The target is a GIY-YIG domain-containing protein from a Puniceicoccaceae bacterium.

Target sequence: MSSYSQSGTWSVYIIRCADSTLYTGISTNVTRRFEEHTSSSPRSAKYLRGRTPLELIYAKEIGTQSEATIEERRIKALTKAQKLNLVAELS

Starting nanobody, numbered sequentially rather than by an antibody scheme: EVQLVESGGGLVQAGGSLRLSCAASGRTSGPNSMGWFRQAPGKERTFVARIFSISGGTYYADSVKGRFTISRDNAKNTVYLQMNSLKPEDTAIYYCAAWDIYLNPGKPSYWGQGTQVTVSS

The predicted pose of the binder on its target:
């Protein structure tokens, strides 16, 4: 089965940049979104441009866009150490 | 399809060391990471360590930080787990895992058969 989300299901994800900073986002298709960020695509986030190589370290299906936005805000408020602990919660 | 084969498990005294190996074979696609999980009797499988193939970035569960080191040998397509200062609570079946973001960006896509590690008092 493909790893991408079905249409309408939102995930939260974390990318580690080359300078070790962390970027949090949401998407209905995390793999496609990550590829957009790693390319020279106009759709890539401006913050991530010039910070390659990028590394997708965390992704989790959440549900609605509203629910994913809430989780995105929660994760952005975490310390870097706390965000990195999310990688250790993989199962 | 990727096949993962663990080796290096065994019986070791508390305070001792052990090195696990995980050899990957078969087709590979896209960026990957590999890592280790463990399952103690009667408990759920839990994360131990992960290493990313491109960056070499490493991540550890809190229970093993400072004692375990994950590393890789790209030429051999093999990942290692050096386990030092072993404790009886480290006793478990250790499973190698591999992530393929084209199959699942958030969960491992491939699992090894597991190797037993037993730490005696």

All structures and binding changes described here are computational predictions, not experimental observations.

The first variant makes the swap Y59R in the binder's CDR2, where Tyr59 rests against target Arg16, Ile57 and Leu84. After this swap, the binder is predicted to hold the target far more loosely than the starting design does. No reliable bound arrangement emerges, so there are no new contacts to inspect. Removing the aromatic ring may leave the hydrophobic patch at Ile57 and Leu84 poorly covered. The starting design remains the baseline, the best design so far.

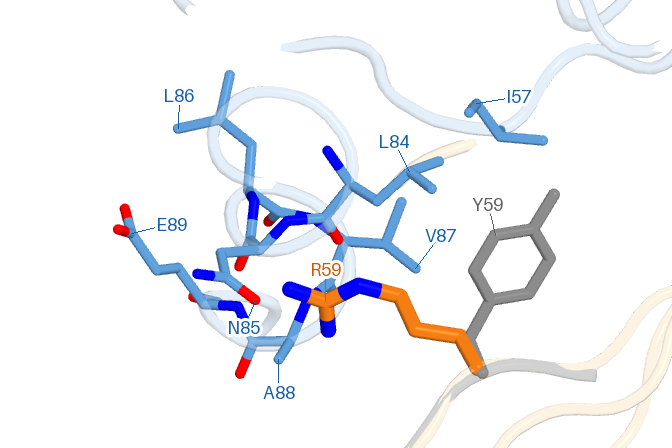
Y59R overlaid on the baseline pose near target Ile57 and Leu84, with the old side chain gray, the new one orange and target residues blue. Here and below, any dashes link polar atoms that lie close in one sampled model; the text follows the consensus of the predictions, so the two can differ.

Next come R50M in CDR2 and K107H in CDR3. Binder Arg50 only grazes target Leu56, Ile57 and Leu90, and Lys107 just reaches target Ser91. The variant is modelled as a severely compromised binder. It has no dependable placement on the target, and such light contacts do not explain so large a loss. Both swaps remove positive charge, which might matter beside the target's glutamates. Neither is kept.

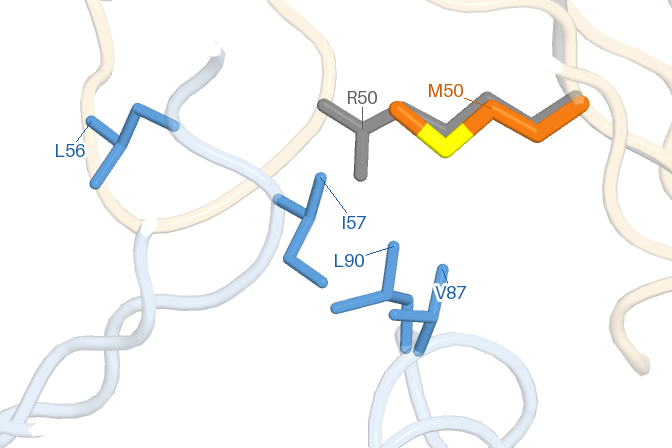
R50M overlaid on the baseline pose beside target Leu56, Ile57, Val87 and Leu90.

G57R, P105G and K107R are tried together. Binder Gly57 and Lys107 brush target Glu55 and Ser91 respectively, while Pro105 in CDR3 sits against target Val30 and Ala59. The combination is a large predicted loss for binding, and the baseline stands. The complex cannot be modelled with confidence. Glycine at 105 would remove a nonpolar contact and loosen the loop, though either arginine could also contribute.

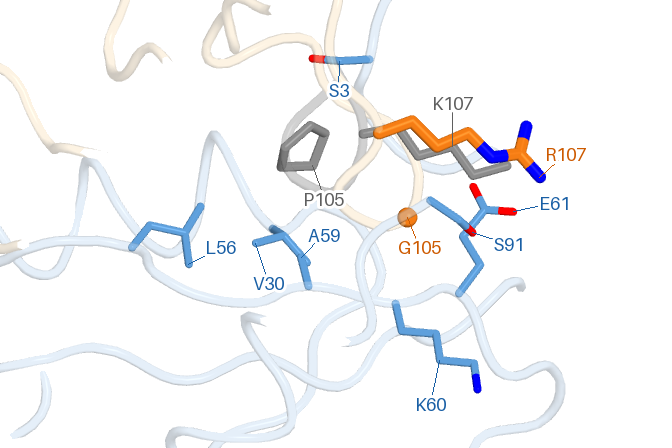
P105G and K107R overlaid on the baseline pose near target Val30, Ala59 and Ser91.

G57L is paired with Y59R in CDR2. Binder Gly57 hardly meets target Glu55, while Tyr59 covers target Arg16, Ile57 and Leu84. With both swaps, the binder is expected to grip the target more tightly than the baseline does. Leu57 now lies against target Ile57. Arg59 contacts target Leu84 and Val87 and hydrogen-bonds to Asn85 and the Leu84 backbone. Nearby, binder Phe52 reaches target Val87, Ile54 reaches Pro53, and Ser53 gains a backbone hydrogen bond to Glu55, although Tyr102 loses its bond to Glu35.

Since Y59R alone does badly, G57L makes the difference. A plausible reading is that leucine takes over the covering of target Ile57, freeing position 59 for polar interactions. Both swaps enter the baseline.

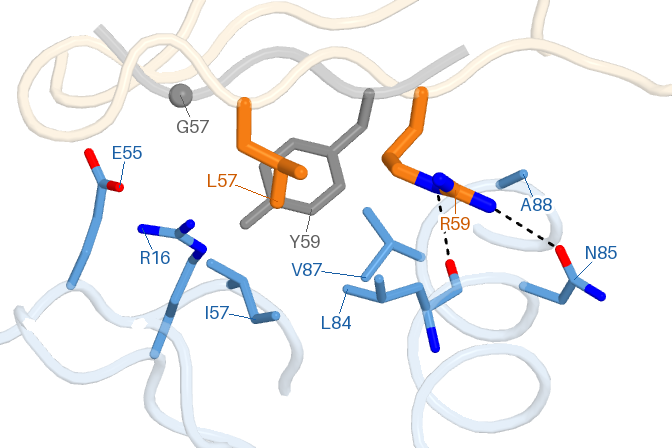
G57L and Y59R with target Ile57, Leu84, Asn85 and Val87.

R59E reverses the charge of the binder arginine that now engages target Leu84, Asn85 and Val87. In the prediction, this variant behaves as a badly weakened binder and is dropped. No trustworthy pose is found. Glutamate cannot donate hydrogen bonds to backbone carbonyls as arginine can, and it may also be repelled by nearby target Glu89.

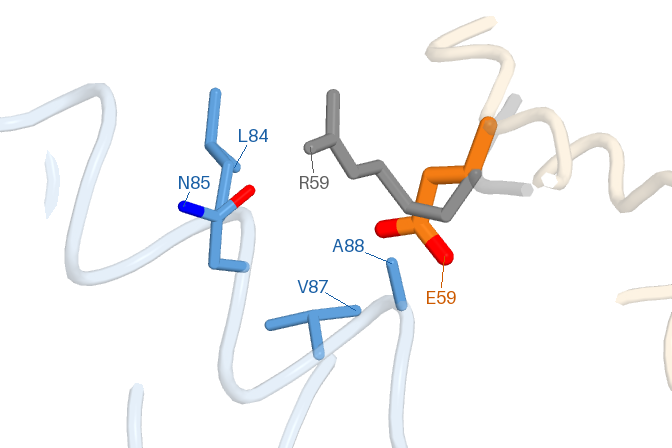
R59E with target Leu84, Asn85, Val87 and Ala88.

Y102F and G106N alter CDR3, where binder Tyr102 leans on target helix residues Thr31 and Glu35, and Gly106 skims target Ala59 and Leu90. The pair is a computed loss for binding. Phe102 contacts target Thr31, Phe34 and Leu56, Asn106 makes a backbone-to-backbone hydrogen bond with Ser91, and binder Leu57 reaches Leu84. However, binder Ile101 loses its backbone bond to target Thr31, and Pro105 leaves Val30. The loop seems to give up some of its hold on the helix for less useful contacts. The baseline is unchanged.

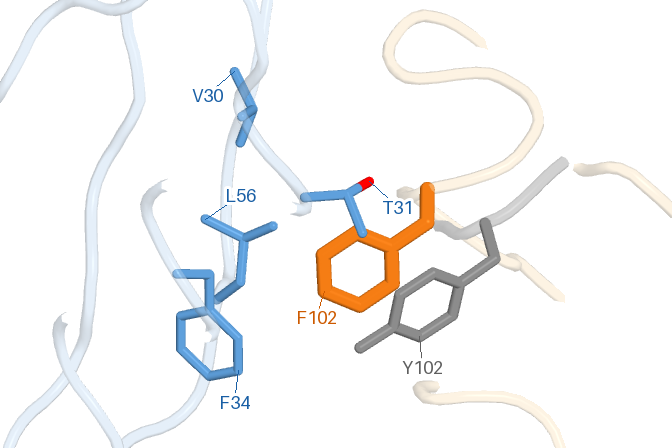
Y102F near target Thr31, Phe34 and Leu56, with the baseline binder overlaid on the new pose.

The next variant combines P31L in CDR1 with P105I and G106Y in CDR3. Binder Pro31 has no persistent target contact, Pro105 meets target Val30 and Ala59, and Gly106 lightly touches Ala59 and Leu90. After these swaps, the binder is predicted to hold on more tightly than the baseline does. Ile105 nestles against target Val30 and Leu56. Tyr106 lies along the target strand at Ala59, Lys60 and Glu61 and hydrogen-bonds to Ser11, while Leu31 still makes no lasting contact.

The pose also shifts. Binder Arg50 forms a salt bridge with target Glu89, and framework Phe47 moves from Ala88 to Glu89, while binder Phe52 and Arg59 give up packing against Val87 and Leu84 respectively. Broader CDR3 coverage and the new charge pairing probably account for the gain, though no single swap can be credited. All three are carried forward.

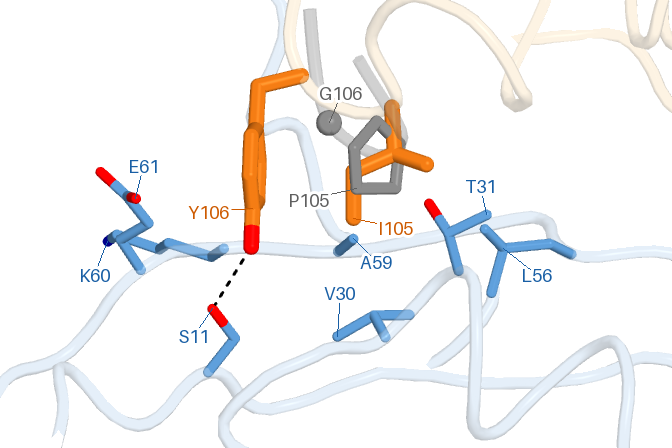
P105I and G106Y with target Ser11, Val30, Leu56, Ala59, Lys60 and Glu61.

S55K and Y106T follow. Binder Ser55 in CDR2 touches target Arg16 and bonds to Glu55 through both backbone and side chain, while Tyr106 engages target Ser11 and Ala59 through Glu61. The variant is computed to be a much poorer binder, with no convincing bound structure. Lysine would replace a small hydrogen-bonding group with a long cation beside Arg16, and threonine would cover less of the strand. Either could be responsible, and both are discarded.

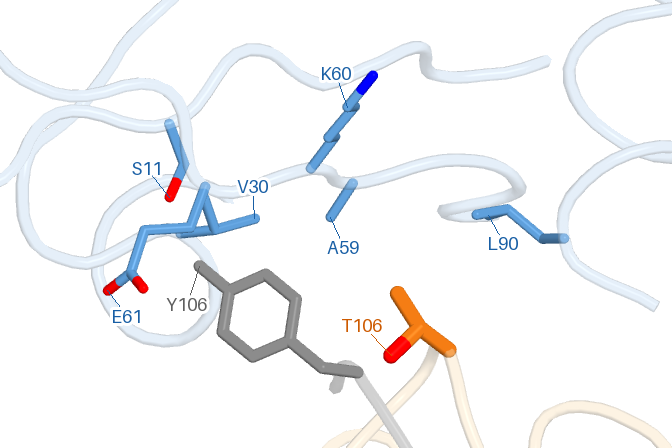
Y106T with target Ser11, Ala59, Lys60 and Glu61.

I54W, R59W and Y106K change three contact sites. Binder Ile54 in CDR2 rests on target Pro53 and Glu55, and Tyr106 spans Ala59 through Glu61. Binder Arg59 now bonds to the backbones of target Ile57, Leu84 and Leu86, touches Val87 and forms a salt bridge with Glu89. The set is a heavy loss for predicted binding and is not kept.

In a shifted pose, Trp54 reaches target Cys17, Ala18 and Pro53, and Trp59 lies over Leu84, Asn85, Val87 and Ala88. Lys106 finds no steady partner, and both arginine salt bridges to Glu89 disappear. The added aromatic surface apparently cannot make up for the lost polar network and strand contact.

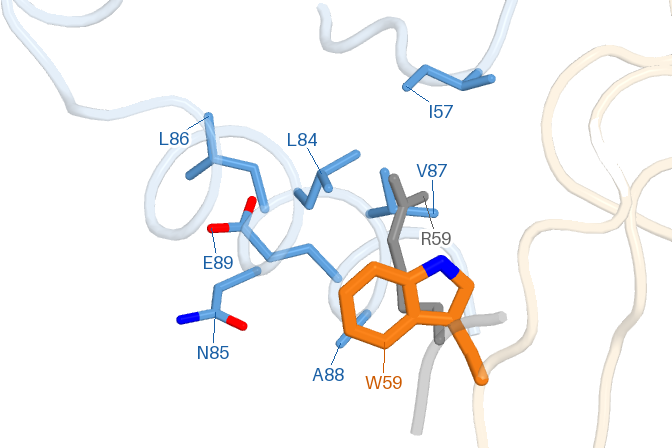
R59W with target Ile57 and Leu84 through Glu89.

F52W, W99F and Y102F exchange one aromatic residue for another at three sites. Binder Phe52 in CDR2 sits on target Glu55 and Ile57, while in CDR3 Trp99 grazes Glu89 and Tyr102 meets Thr31 and Glu35. After the swaps, the modelled hold is looser than the baseline's. Trp52 adds target Val87 and a hydrogen bond to the Leu56 backbone, Phe99 makes no stable contact, and Phe102 keeps the same neighbours. Binder Phe47 and Arg59 gain some packing, but Phe47 and Arg50 come away from target Glu89. Losing that Arg50 salt bridge may outweigh the additions. The baseline stays.

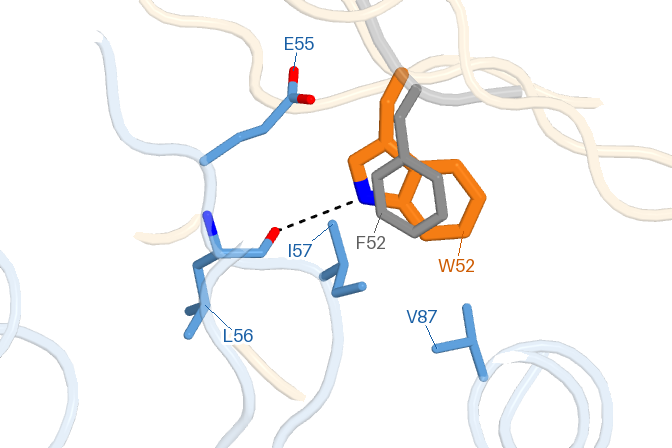
F52W with target Glu55, Leu56, Ile57 and Val87.

I54L moves a side-chain branch at a binder residue that contacts target Pro53 and Glu55 and bonds to Glu55 through its backbone. The variant behaves as an improved binder in the prediction. Leu54 keeps the same interactions, and framework Arg45 gains a backbone hydrogen bond to target Ser91. The local contacts do not explain the gain, although leucine's shape may let the whole binder settle a little differently. I54L joins the baseline.

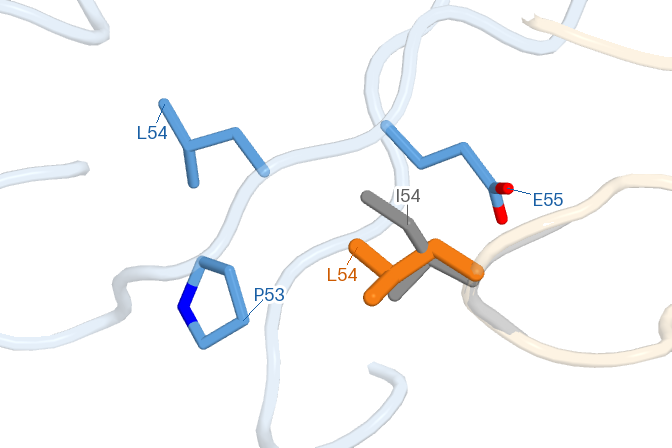
Binder swap I54L with target Pro53, Leu54 and Glu55.

Y106L replaces the binder tyrosine that bonds to target Ser11 and covers Ala59, Lys60 and Glu61. The swap is predicted to be roughly binding-neutral. Leu106 retains only the Ala59 contact, which suggests that the hydrogen bond and wider reach are dispensable when a sizeable hydrophobic group sits here. The baseline keeps Tyr106.

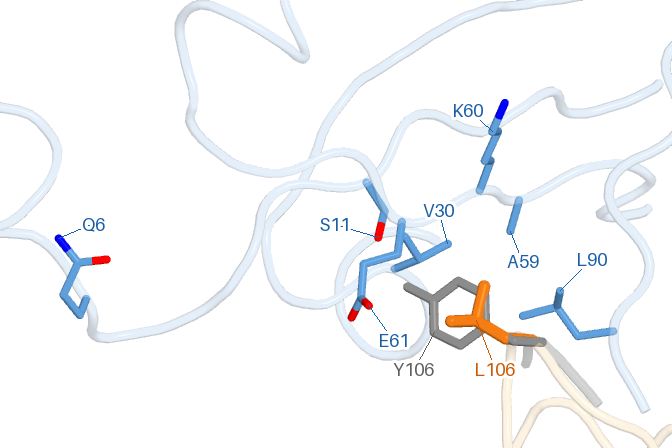
Y106L with target Ser11, Ala59, Lys60 and Glu61.

L54P changes the binder leucine that lies against target Pro53 and forms a backbone hydrogen bond to Glu55. After this swap, the binder is expected to hold on far more loosely than the baseline does. Pro54 still touches Glu55 but loses both the bond and the Pro53 contact. Farther away, binder Arg45 releases target Ser91 and Phe47 releases Glu89. Proline has no backbone NH and restricts loop geometry, which likely disrupts the fit of CDR2 against Glu55. Leu54 is retained.

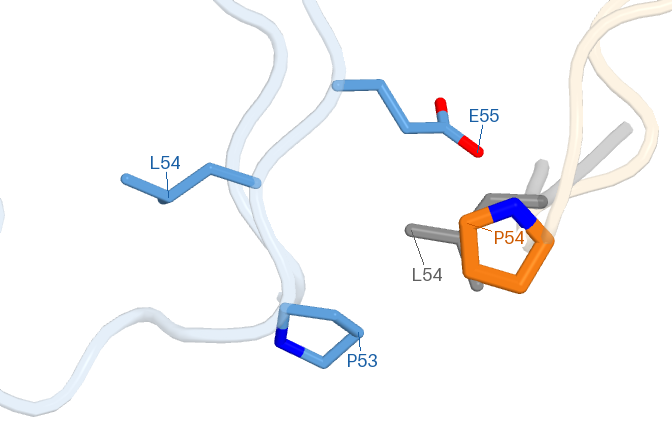
Binder swap L54P with target Pro53, Leu54 and Glu55.

F52G comes with R59Y. Binder Phe52 covers target Glu55 and Ile57, and Arg59 links the target backbone at Ile57, Leu84 and Leu86 with Glu89. The variant is modelled as a greatly impaired binder and is set aside. Gly52 scarcely reaches Glu55, and Tyr59 touches Ile57 and Val87 without the arginine's polar bonds. As the pose shifts, binder Leu57 gains target Arg16, but Asn32, Phe37 and Arg45 lose interactions with target Leu56, Leu90 and Ser91 respectively. Both the missing ring and the missing arginine could unseat CDR2.

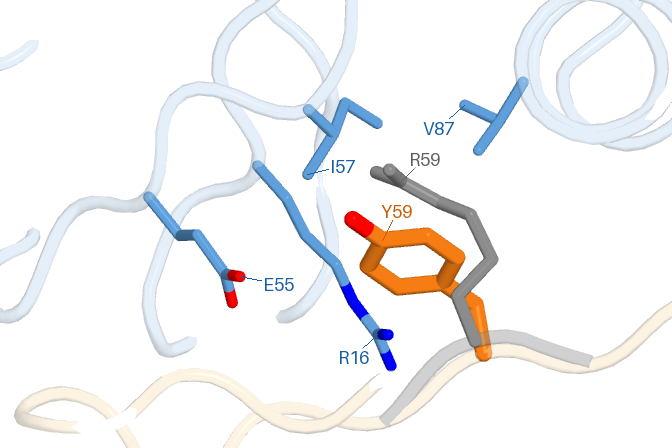
R59Y near target Arg16, Glu55, Ile57 and Val87, with the baseline binder overlaid on the new pose.

S53Q lengthens a binder CDR2 residue whose backbone hydrogen-bonds to target Glu55. The swap is about neutral for computed binding. Gln53 makes only glancing contact with Glu55, so the bond appears expendable, perhaps because binder Leu54 and Ser55 also hold that residue. Ser53 stays in the baseline.

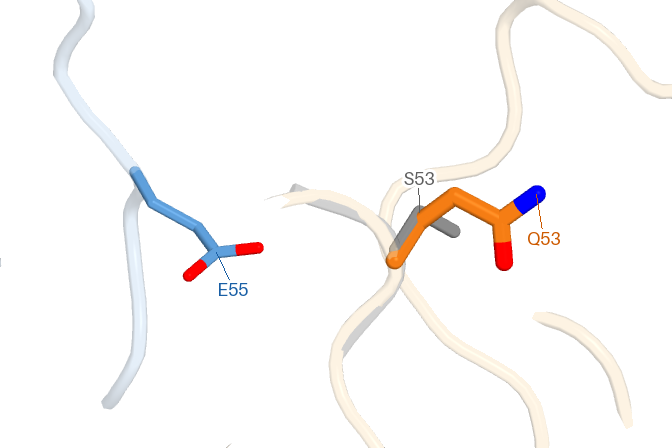
S53Q with target Glu55.

P108L alters a binder CDR3 proline that only brushes target Leu90. With this swap, the predicted grip is much looser than the baseline's. Leu108 does settle against Leu90, binder Phe47 reaches target Ala88, and Arg50 and Phe52 pick up Val87. Yet binder Asn32 loses its bond to the target Leu56 backbone, and Arg45 loses Ser91. Proline may matter mainly for shaping the loop, so that a closer local contact costs fit elsewhere. The swap is not kept.

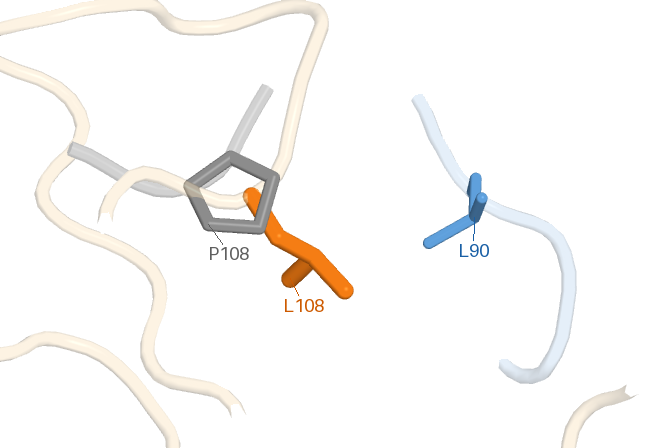
P108L with target Leu90.

R50H, R59H and I105H introduce three histidines. Both binder arginines pair with target Glu89, Arg59 also bonds to the target backbone, and Ile105 sits among target Val30, Leu56 and Ala59. The variant is predicted to be a severely compromised binder, and its placement is uncertain. Histidine is shorter than arginine and mostly uncharged, so it probably cannot sustain the salt bridges. It is also a more polar partner than isoleucine for a hydrophobic patch. These effects cannot be separated, and the baseline stands.

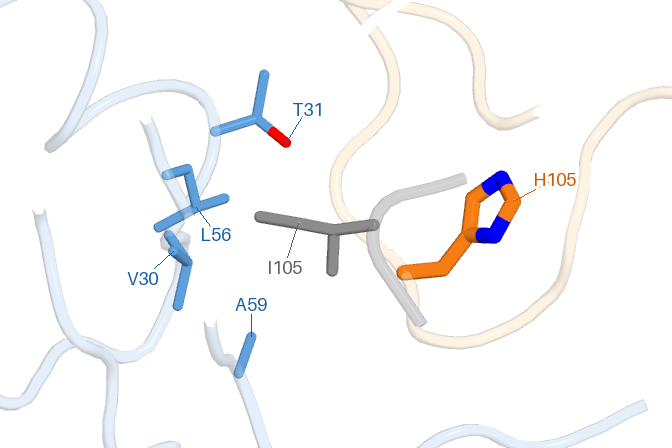
I105H overlaid on the baseline pose near target Val30, Thr31, Leu56 and Ala59.

L54G and Y106V shrink two binder side chains, Leu54 on target Pro53 and Glu55, and Tyr106 on target Ser11 and Ala59 through Glu61. The pair is a large loss for modelled binding. Gly54 keeps the backbone bond to Glu55 but none of the packing, and Val106 only skims Ala59. Framework Phe37 and Arg45 also lose target Ser91. Too little nonpolar bulk at one or both sites is the likely cause, and neither swap is adopted.

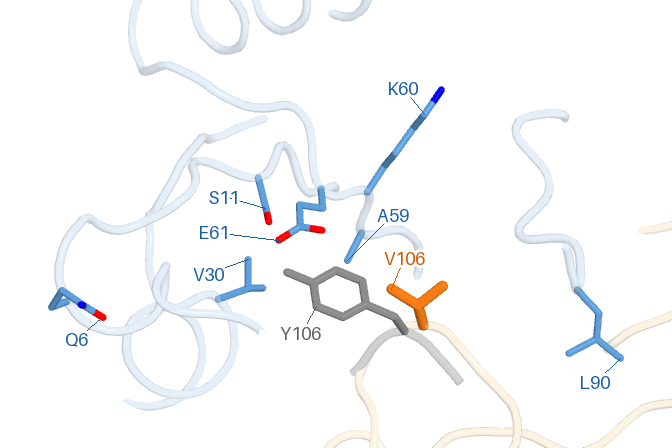
Y106V with target Ser11, Ala59, Lys60 and Glu61.

The best design overall carries P31L, I54L, G57L, Y59R, P105I and G106Y. It is predicted to bind far better than the starting nanobody, and its interface is modelled with confidence.

Final sequence: EVQLVESGGGLVQAGGSLRLSCAASGRTSGLNSMGWFRQAPGKERTFVARIFSLSGLTRYADSVKGRFTISRDNAKNTVYLQMNSLKPEDTAIYYCAAWDIYLNIYKPSYWGQGTQVTVSS

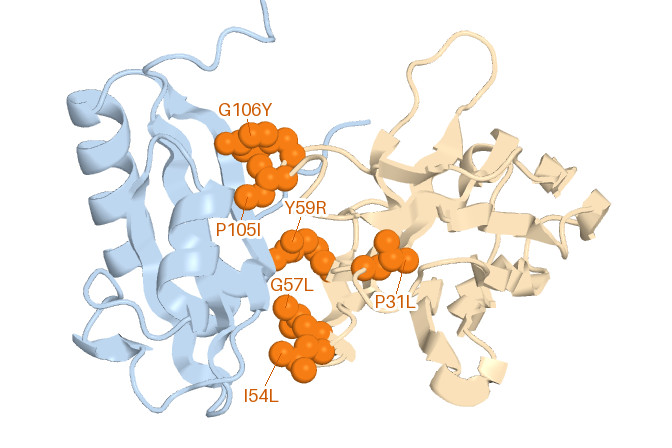
The final complex, with the target pale blue, the binder pale orange and side chains that differ from the start as orange spheres.

For this target, the predictions favor a CDR2 that combines hydrogen bonds to target Glu55 with hydrophobic cover over Pro53, Ile57 and Leu84. In the binder, that means phenylalanine at 52, leucine with its free backbone NH at 54, a small hydrogen-bonding serine at 55 and leucine at 57. Arginine is favored at 59 in the company of Leu57, where it bonds to the target backbone and joins Arg50 in pairing with target Glu89.

In CDR3, they favor Ile101 and Tyr102 against the target helix around Thr31, a nonpolar residue at 105 facing target Val30, Leu56 and Ala59, and tyrosine or leucine at 106. Framework Phe37, Arg45 and Phe47 complete the interface along the target's tail, from Val87 to Ser91. Binder position 53 tolerates glutamine, and the contribution of Leu31 is unresolved.

The clearest things to avoid in the binder are proline at 54, glutamate at 59, arginine at 59 while 57 is still glycine, and leucine in place of Pro108. Glycine at 52 or 54, lysine at 55, replacements for Arg50, and small or charged residues at 106 also look unfavorable, though they are tested only alongside other swaps. Added local contact tends not to improve predicted binding when it costs the interactions with target Glu89 or Ser91.